Student: What chemical problem does this site pose? The target is large ribosomal subunit protein uL29 from Streptococcus gordonii.

Target sequence: MKLNEVKEFVKELRGLSQEELAKRENELKKELFELRFQAAAGQLEQTARLKEVKKQIARIKTVQSEVK

The starting antibody Fv: VH: EVQLVQSGGGLVKPGGSLRLSCAASGIIEDVIGSSWVRQAPGKGLEWVSVISPSGNTAYADSVKGRFTISRDNSKNTLYLQMNSLRAEDTAVYYCARIVLMPNLVPAFAYWGQGTLVTVSS VL: DIQMTQSPSSLSASVGDRVTITCRASQSIGNDLNWYQQKPGKAPKLLIYAASNLQSGVPSRFSGSGSETEFTLTISSLHPDDFATYYCQQSDSAPYFTFGQGTKVEIK

Modelled complex:
């Protein structure tokens, strides 16, 4: 994900409620585990997506910690 | 509370086959895998196999090529087809559901009651 | 393959004793370690997830600590109900999983 896409993603997250942030985190966690299955079966051709999902989860946790 | 109810165990001769079943009484949130774990008499727990919600599978080396994990989502039921059984496959077989815990750690949070499989002449 | 080695293999202790069980991983697993309790004739039950977090309904006398390669399960004051075998289990290599060989706790 390019730098300007990261900035837009984080901006979008800051517009979400804590409930919506939790939902989005959960969806990414499930995707992360499915990617690990694909990698183990030799089916994952894009390891970059695995790394990107981990980064997106970390960004959501950062925004969650900014609770006002 | 969701229950996992197992069936299909028994006595079988070496080289034989057996199919285990594990039905869930309801929906479990945040499940990332359905799994079989076995325990030989007097021994510890040994992970056997897992299937993801999308149908991807993984197997322990000791059973690869002989055991097949599958499921029927319309019945909330997990299966283990065991072929070419050997004496060392004798164990109590537990089904489990793996839940993604809050810290991104998969854990075996739900367990069936266990089903004994005995492979003997 | 990640090997999980528990010590001791068994122990005897009196009600009220502090009990410590260790689990060593053959490589670093971060905090991707869980603890289970199994009583004779019963299925395992999750006690602790992610090294140190108590599962709902688990008494506060249980605690977990450690990271990377060395982990500890502690029972601060042993109860008769704590007679069981305890297993550690790593999830770092998920969808592949490994259990420790178990530690049997006998109430003297």
């Amino acid at each position: 994900m390019k730098l300007n896409e990261v900035k837009e993603f984080v901006k979008e997250l800051r517009g979400l409620s804590q409930e919506e942030l939790a939902k989005r985190e959960n969806e990414l966690k499930k995707e992360l585990f499915e990617l690990r299955f694909q990698a183990a079966a030799g089916q994952l051709e894009q390891t970059a997506r695995l790394k990107e999902v981990k980064k997106q989860i970390a960004r959501i946790k950062t925004v969650q910690s900014e609770v006002k | 509370e969701v229950q996992l109810v197992q069936s299909g165990g028994g006595l079988v001769k070496p080289g034989g086959s057996l199919r285990l079943s594990c039905a869930a009484s309801g929906i479990i949130e945040d499940v990332i895998g359905s799994s079989w774990v076995r325990q030989a008499p007097g021994k510890g727990l040994e992970w056997v196999s897992v299937i993801s919600p999308s149908g991807n599978t993984a197997y322990a080396d000791s059973v690869k090529g002989r055991f097949t994990i599958s499921r029927d989502n319309s019945k909330n039921t997990l299966y283990l087809q065991m072929n070419s059984l050997r004496a060392e496959d004798t164990a109590v077989y537990y089904c489990a559901r793996i839940v993604l815990m809050p810290n991104l750690v998969p854990a075996f949070a739900y367990w069936g009651q266990g089903t004994l499989v005995t492979v003997s002449s | 393959d990640i090997q999980m080695t528990q010590s001791p293999s068994s122990l005897s202790a009196s009600v009220g004793d502090r009990v410590t069980i260790t689990c060593r991983a053959s490589q670093s697993i971060g905090n991707d370690l869980n603890w289970y309790q199994q009583k004779p004739g019963k299925a395992p039950k999750l006690l602790i997830y992610a090294a140190s977090n108590l599962q709902s309904g688990v008494p506060s006398r249980f605690s977990g600590s450690g990271s990377e390669t060395e982990f500890t399960l502690t029972i601060s004051s042993l109860h008769p109900d704590d007679f069981a075998t305890y297993y550690c289990q790593q999830s770092d290599s998920a969808p592949y999983f490994t259990f420790g060989q178990g530690t049997k706790v006998e109430i003297k």

Tutor: The helical surface mixes greasy and charged side chains. Target F33 and F37 lie among basic K29, K30 and R36 and acidic E34, so a binder has to cover aromatic rings while accommodating charges of both signs. All structures here are computed, and each change in binding is a model's prediction about the interface, not a measurement. Antibody numbering runs sequentially along each chain.

Student: How does heavy-chain S52Y+L104E compare with the start?

Tutor: Predicted affinity falls sharply. Originally, heavy-chain S52 hydrogen-bonds to target E34 and touches F37, while heavy-chain L104 lies against target K29. The mutant has no reliable placement, so its contacts are unknown. Tyrosine may be too large or glutamate too polar. The start remains the incumbent, our best design so far.

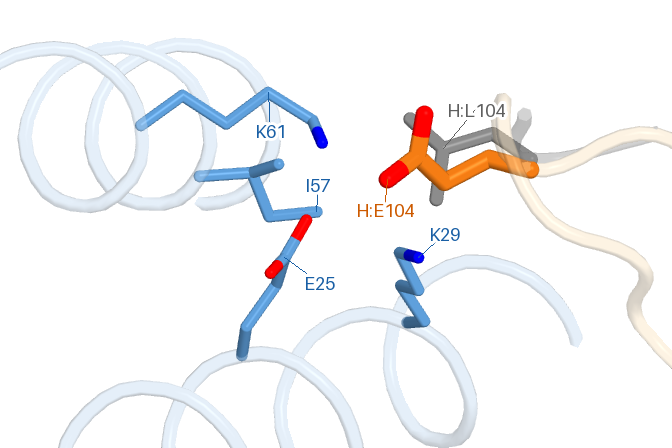
Heavy-chain L104E, overlaid on the earlier pose, near target E25, K29, I57 and K61, with the old side chain gray, the new orange and the target blue. Dashes in these pictures mark polar contacts in a single prediction; the text goes by what most predictions agree on, which may be fewer bonds.

Student: What about heavy-chain S52M with light-chain Y96L?

Tutor: The pair is predicted to destabilize the complex greatly. Methionine lacks the hydroxyl that serine offers target E34, and leucine replaces a ring resting on target A40. With the pose uncertain, neither swap can be singled out.

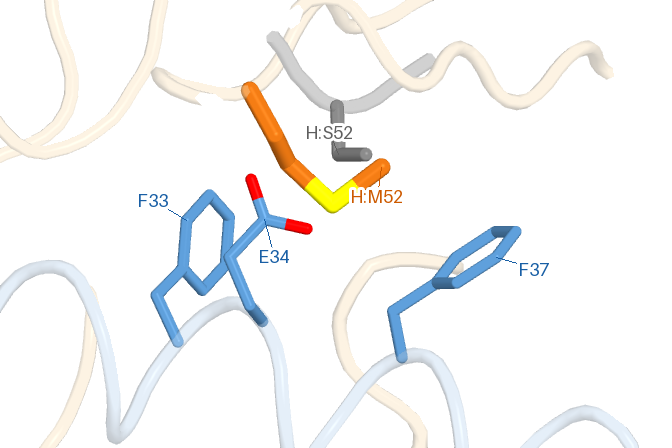
Heavy-chain S52M beside target F33, E34 and F37.

Student: And heavy-chain I32K+L100P?

Tutor: Predicted affinity falls. In the incumbent, heavy-chain I32 covers target F33 and heavy-chain L100 meets target K29. No dependable pose emerges, but lysine near a basic patch could be repelled, and proline could distort CDR-H3.

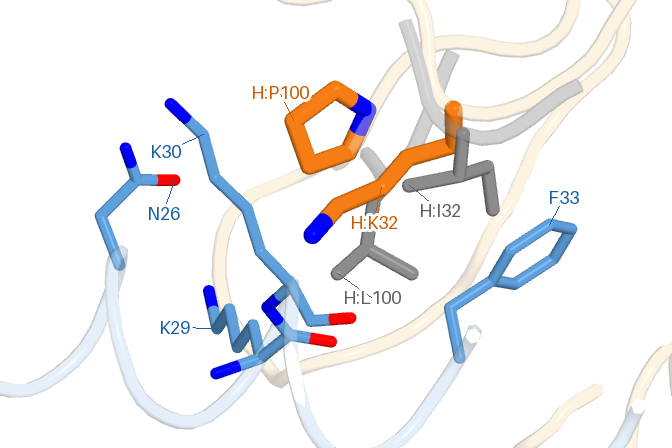
Heavy-chain I32K+L100P with target N26, K29, K30 and F33.

Student: What does light-chain D32E do?

Tutor: It raises predicted affinity and becomes the incumbent. The aspartate has no steady partner, whereas glutamate forms a salt bridge with target R36. The charge is the same, so the extra methylene probably supplies the reach. The heavy chain gains too: its I32 meets target K29, its P53 meets target K30, and its L100 makes a backbone hydrogen bond to target K29.

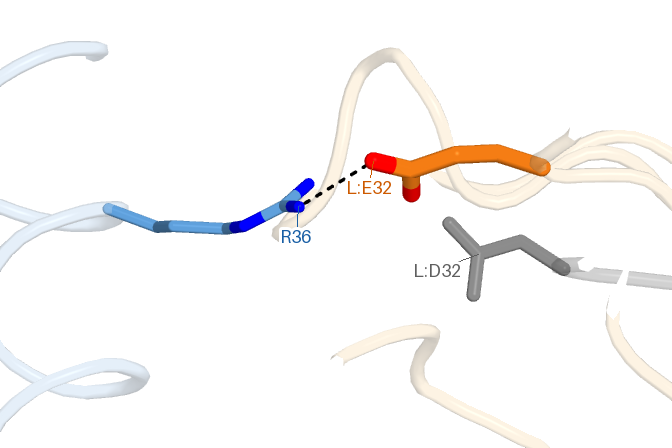
Light-chain D32E and target R36.

Student: On that background, how does heavy-chain L100I with light-chain P95Y fare?

Tutor: Predicted affinity drops steeply. Heavy-chain L100 now lies against target K29 and L32, and light-chain P95 against target R36, F37 and A40. Isoleucine branches nearer the backbone and tyrosine is much bulkier than proline. Either might spoil the fit, but the mutant cannot be placed with confidence.

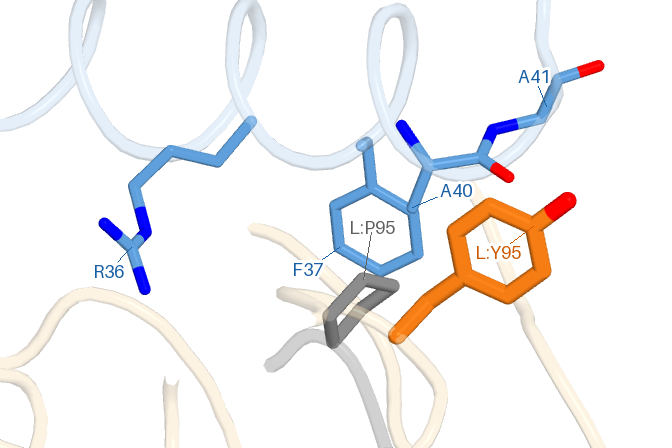
Light-chain P95Y with target R36, F37, A40 and A41.

Student: Suppose the pair is light-chain D92Q+P95Y?

Tutor: Predicted affinity is essentially unchanged, so the incumbent stays. Light-chain position 92 only grazes target R36 either way. The tyrosine keeps target F37 and A40 and trades R36 for A41, while heavy-chain contacts shift around the target's phenylalanines. Since tyrosine can be accommodated here, suspicion for the previous mutant leans toward heavy-chain L100I, without proof.

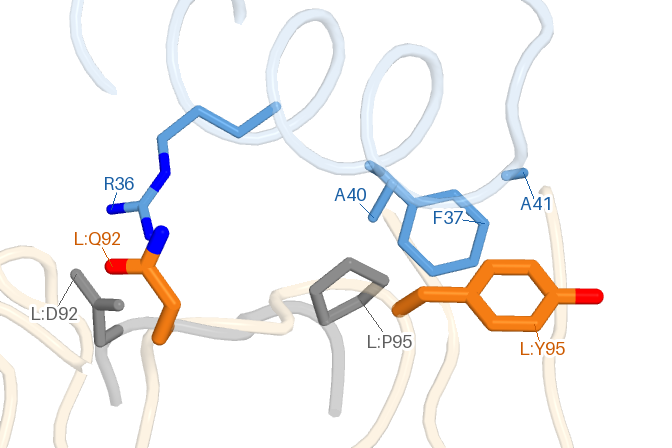
Light-chain D92Q+P95Y beside target R36, F37, A40 and A41.

Student: What happens with heavy-chain S54G?

Tutor: Predicted affinity holds about level, and the swap is not kept. Serine hydrogen-bonds to target E34 through both side chain and backbone, and glycine retains the backbone bond. The hydroxyl therefore seems dispensable.

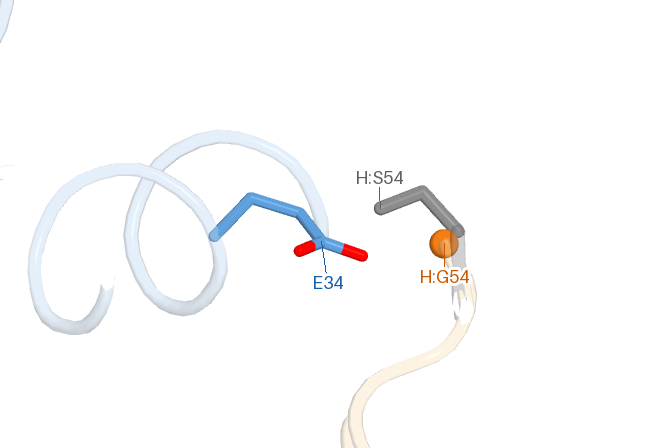
Heavy-chain S54G next to target E34.

Student: How about light-chain S91G+A94F?

Tutor: That is predicted to destabilize the complex. Light-chain S91 has a backbone hydrogen bond to target R36, which the glycine mutant loses. Where alanine touches only that arginine, phenylalanine bonds to it through the backbone and also reaches target F33 and F37. Yet heavy-chain I32, V50 and P53 lose contact with target K29, F33 and K30, respectively. Local gains may come at the expense of the other chain's fit.

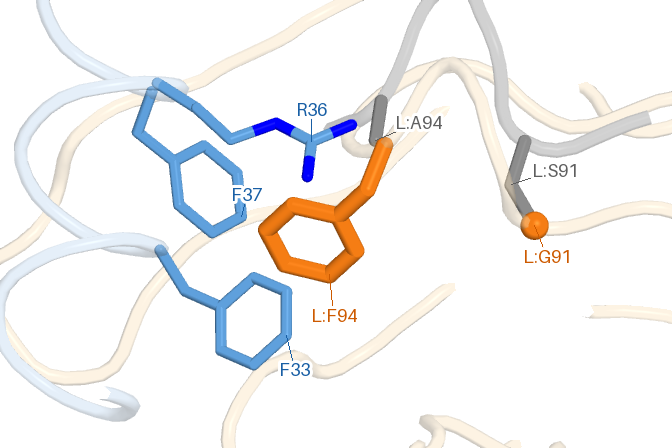
Light-chain S91G+A94F with target F33, R36 and F37.

Student: And heavy-chain L100K with light-chain P95A?

Tutor: The fall in predicted affinity is large, and the pose is too uncertain to read. Lysine would bring positive charge to where leucine meets target K29 and L32. Alanine would offer less surface than proline to target R36, F37 and A40. Either could contribute.

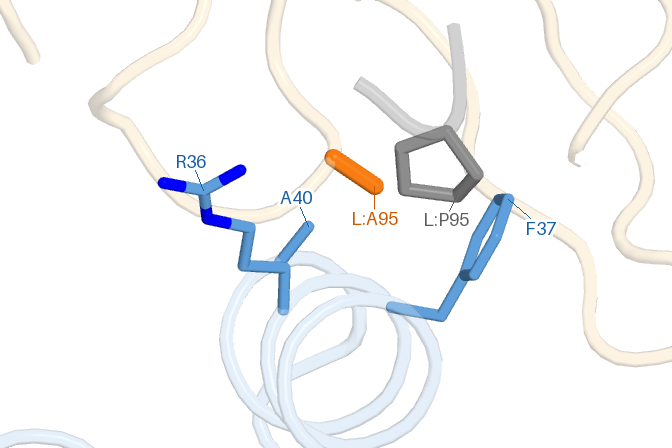
Light-chain P95A near target R36, F37 and A40.

Student: What comes of heavy-chain N56R+A58K?

Tutor: Together they are predicted to stabilize the complex, and both enter the incumbent. Asparagine's hydrogen bond to target E34 becomes an arginine salt bridge, with target F37 still covered and Q38 added. Lysine lies against target F37, which alanine hardly reaches, and heavy-chain I98 picks up target F33. Long basic side chains plausibly suit an acid beside a ring, since they offer both charge and hydrocarbon. The credit belongs to the pair.

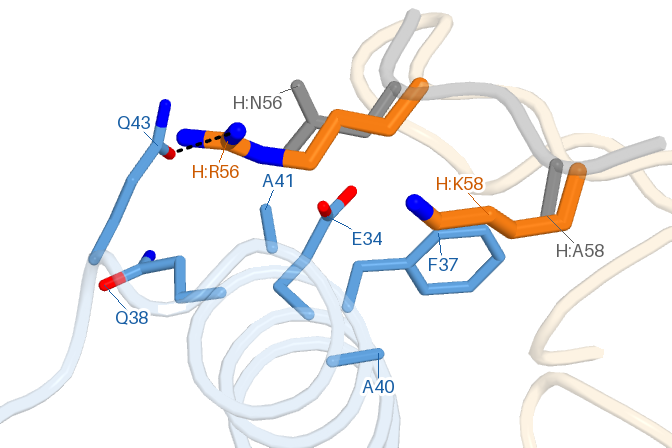
Heavy-chain N56R+A58K with target E34, F37, Q38, A40, A41 and Q43.

Student: What is the effect of heavy-chain L104V?

Tutor: It lowers predicted affinity. Leucine in the incumbent touches target L32, K54 and I57, and so does valine, so the contacts alone do not explain the loss. Perhaps the shorter side chain fills this largely greasy patch less well.

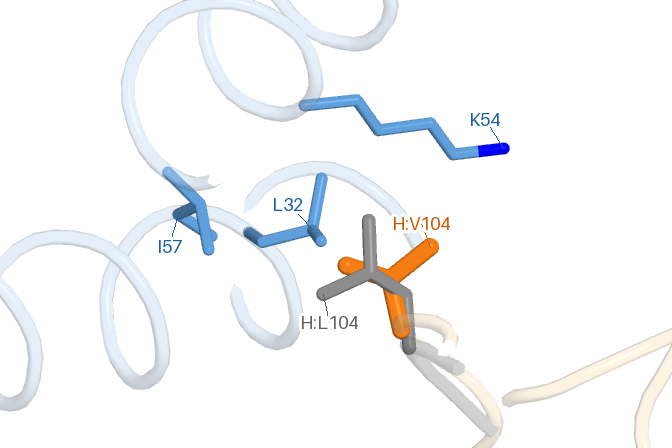
Heavy-chain L104V against target L32, K54 and I57.

Student: How does heavy-chain I32V with light-chain D92Y do?

Tutor: Predicted affinity rises, making this the incumbent. Valine keeps isoleucine's contacts with target K29, K30 and F33. Tyrosine makes a backbone hydrogen bond to target R36, which the aspartate only brushes. Because that bond uses the main chain, the ring may help by positioning the loop, though neither swap is isolated.

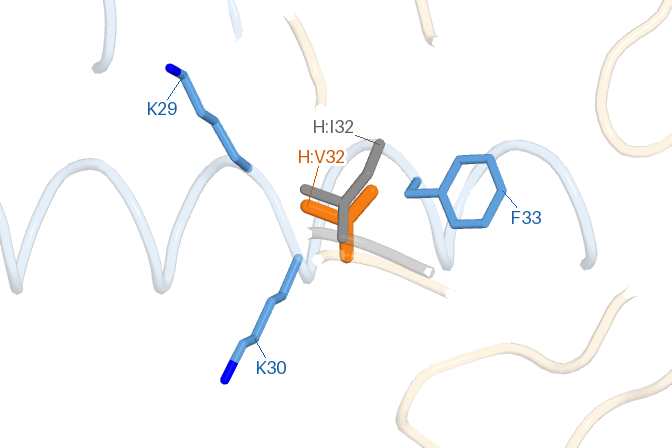
Heavy-chain I32V with target K29, K30 and F33.

Student: What about heavy-chain V32G with light-chain F97Y?

Tutor: A strong destabilization is predicted. Glycine gives up target K29 and K30 and scarcely reaches F33. The tyrosine also has little contact with target F33, which the phenylalanine covers. Heavy-chain S52, P53 and L100 now meet that ring, while heavy-chain V50 and P106 leave it. Removing a side chain and adding a hydroxyl may together disrupt its nonpolar enclosure.

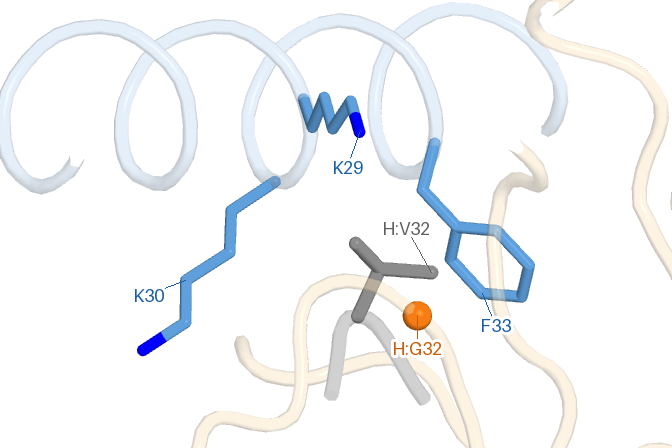
Heavy-chain V32G near target K29, K30 and F33.

Student: And heavy-chain V50Y with light-chain S91Y?

Tutor: Predicted affinity plunges. Heavy-chain V50 touches target F33 and F37, and the backbone of light-chain S91 bonds to target R36. Large rings at these small positions may crowd the interface, but there is no trustworthy pose to confirm that.

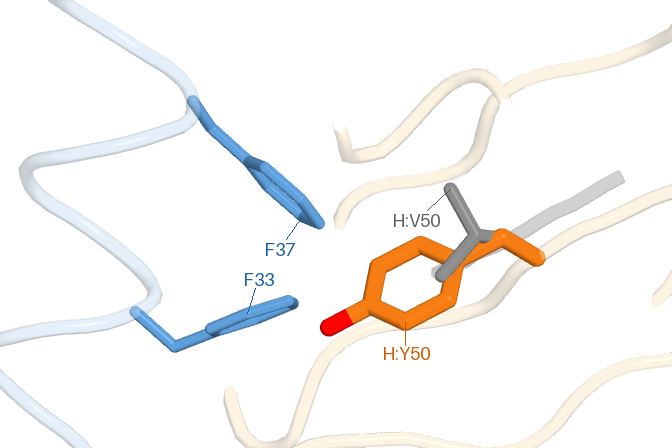
Heavy-chain V50Y beside target F33 and F37.

Student: What does heavy-chain V32Y do alone?

Tutor: It is predicted to destabilize the complex. Tyrosine keeps target K29 and K30 and adds contact and a hydrogen bond with target N26, but loses valine's contact with target F33. The new bond apparently does not repay that loss.

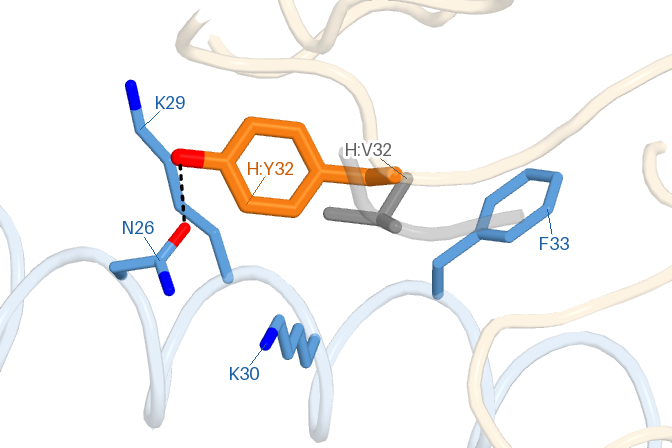
Heavy-chain V32Y with target N26, K29, K30 and F33.

Student: How does heavy-chain S52V+L100N compare?

Tutor: Predicted affinity falls a long way. Valine touches target F33, E34 and F37 but lacks serine's hydrogen bond to E34. Asparagine keeps the backbone bond to target K29 and adds one to that residue's main chain, yet gives up target L32. Heavy-chain P53 also loses target K30. Each swap may put the wrong polarity in its place.

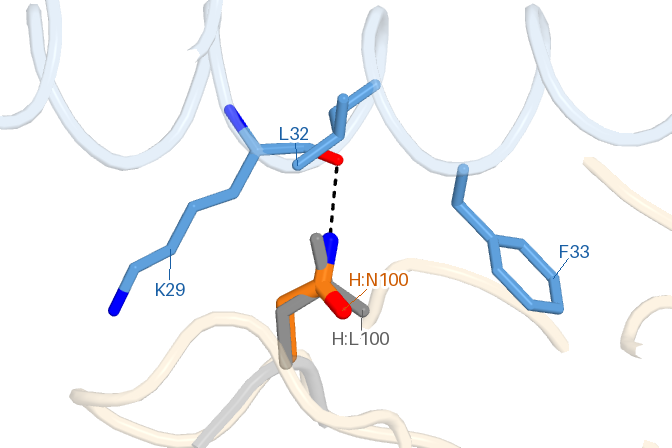
Heavy-chain L100N near target K29, L32 and F33.

Student: And light-chain P95F?

Tutor: Predicted affinity goes down. Of proline's partners, target R36, F37 and A40, phenylalanine keeps only F37, and heavy-chain V50 loses target F33. The earlier tyrosine in the level mutant retains target A40 and adds A41, albeit on another background. The trouble may therefore be how this ring sits, more than bulk as such.

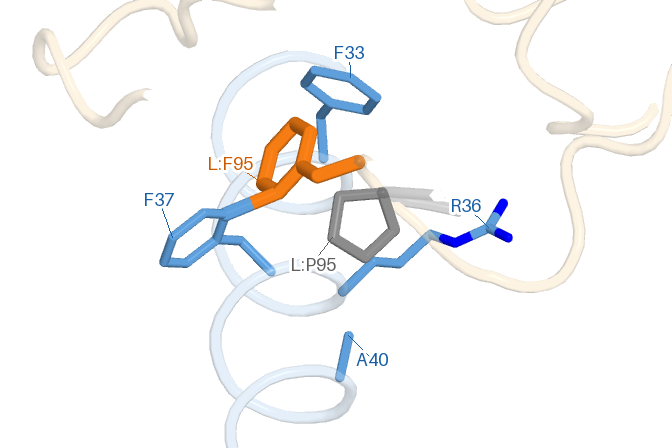
Light-chain P95F with target F33, R36, F37 and A40.

Student: What about heavy-chain V31L+R56Y?

Tutor: The pair is predicted to destabilize the complex severely. Heavy-chain position 31 only skims target K30 with either side chain. Tyrosine touches target E34 and F37 but loses arginine's salt bridge and its contact with target Q38. Heavy-chain D30 gains a salt bridge to target K29, while heavy-chain V32 and I98 lose target K30 and F33, respectively. The missing arginine is the likelier cause, though it is not isolated.

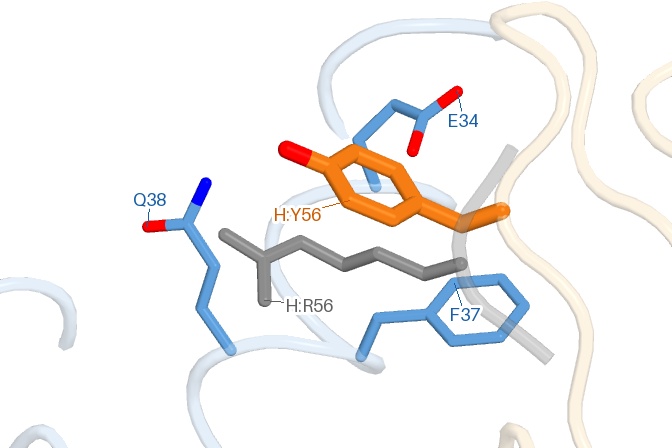
Heavy-chain R56Y beside target E34, F37 and Q38.

Student: Which design is best overall?

Tutor: The one carrying heavy-chain I32V+N56R+A58K and light-chain D32E+D92Y. Its predicted affinity is far above the start's, and its modelled interface is moderately confident.

Its sequence: VH: EVQLVQSGGGLVKPGGSLRLSCAASGIIEDVVGSSWVRQAPGKGLEWVSVISPSGRTKYADSVKGRFTISRDNSKNTLYLQMNSLRAEDTAVYYCARIVLMPNLVPAFAYWGQGTLVTVSS VL: DIQMTQSPSSLSASVGDRVTITCRASQSIGNELNWYQQKPGKAPKLLIYAASNLQSGVPSRFSGSGSETEFTLTISSLHPDDFATYYCQQSYSAPYFTFGQGTKVEIK

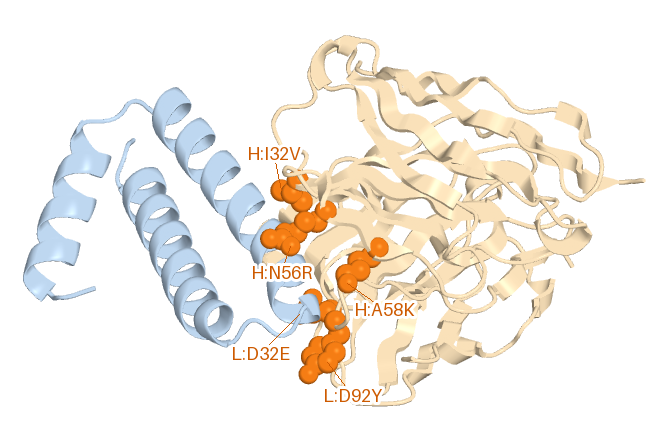
The whole final complex, with the target pale blue, the binder pale orange and side chains that differ from the start as orange spheres.

Student: So what does this target want from a binder?

Tutor: The predictions favor a close nonpolar fit around its phenylalanines, flanked by complementary charges. Target F33 is enclosed by heavy-chain V32, V50, I98 and P106 and light-chain F97. Target F37 is covered chiefly by heavy-chain V50, R56 and K58 and light-chain P95. Leucines at heavy-chain 100 and 104 suit the patch around target L32.

For target E34, they favor a small hydrogen-bond donor at heavy-chain 52 and a long basic side chain at heavy-chain 56, while the hydroxyl at heavy-chain 54 seems optional. For target R36, they favor glutamate at light-chain 32 and backbone hydrogen bonds from light-chain 91 and 92.

The single swaps argue against tyrosine at heavy-chain 32, valine at heavy-chain 104 and phenylalanine at light-chain 95. Paired swaps suggest, less firmly, leaving heavy-chain V50, S52 and L100 alone. Above all, avoid gaining a peripheral contact at the cost of the fit around target F33.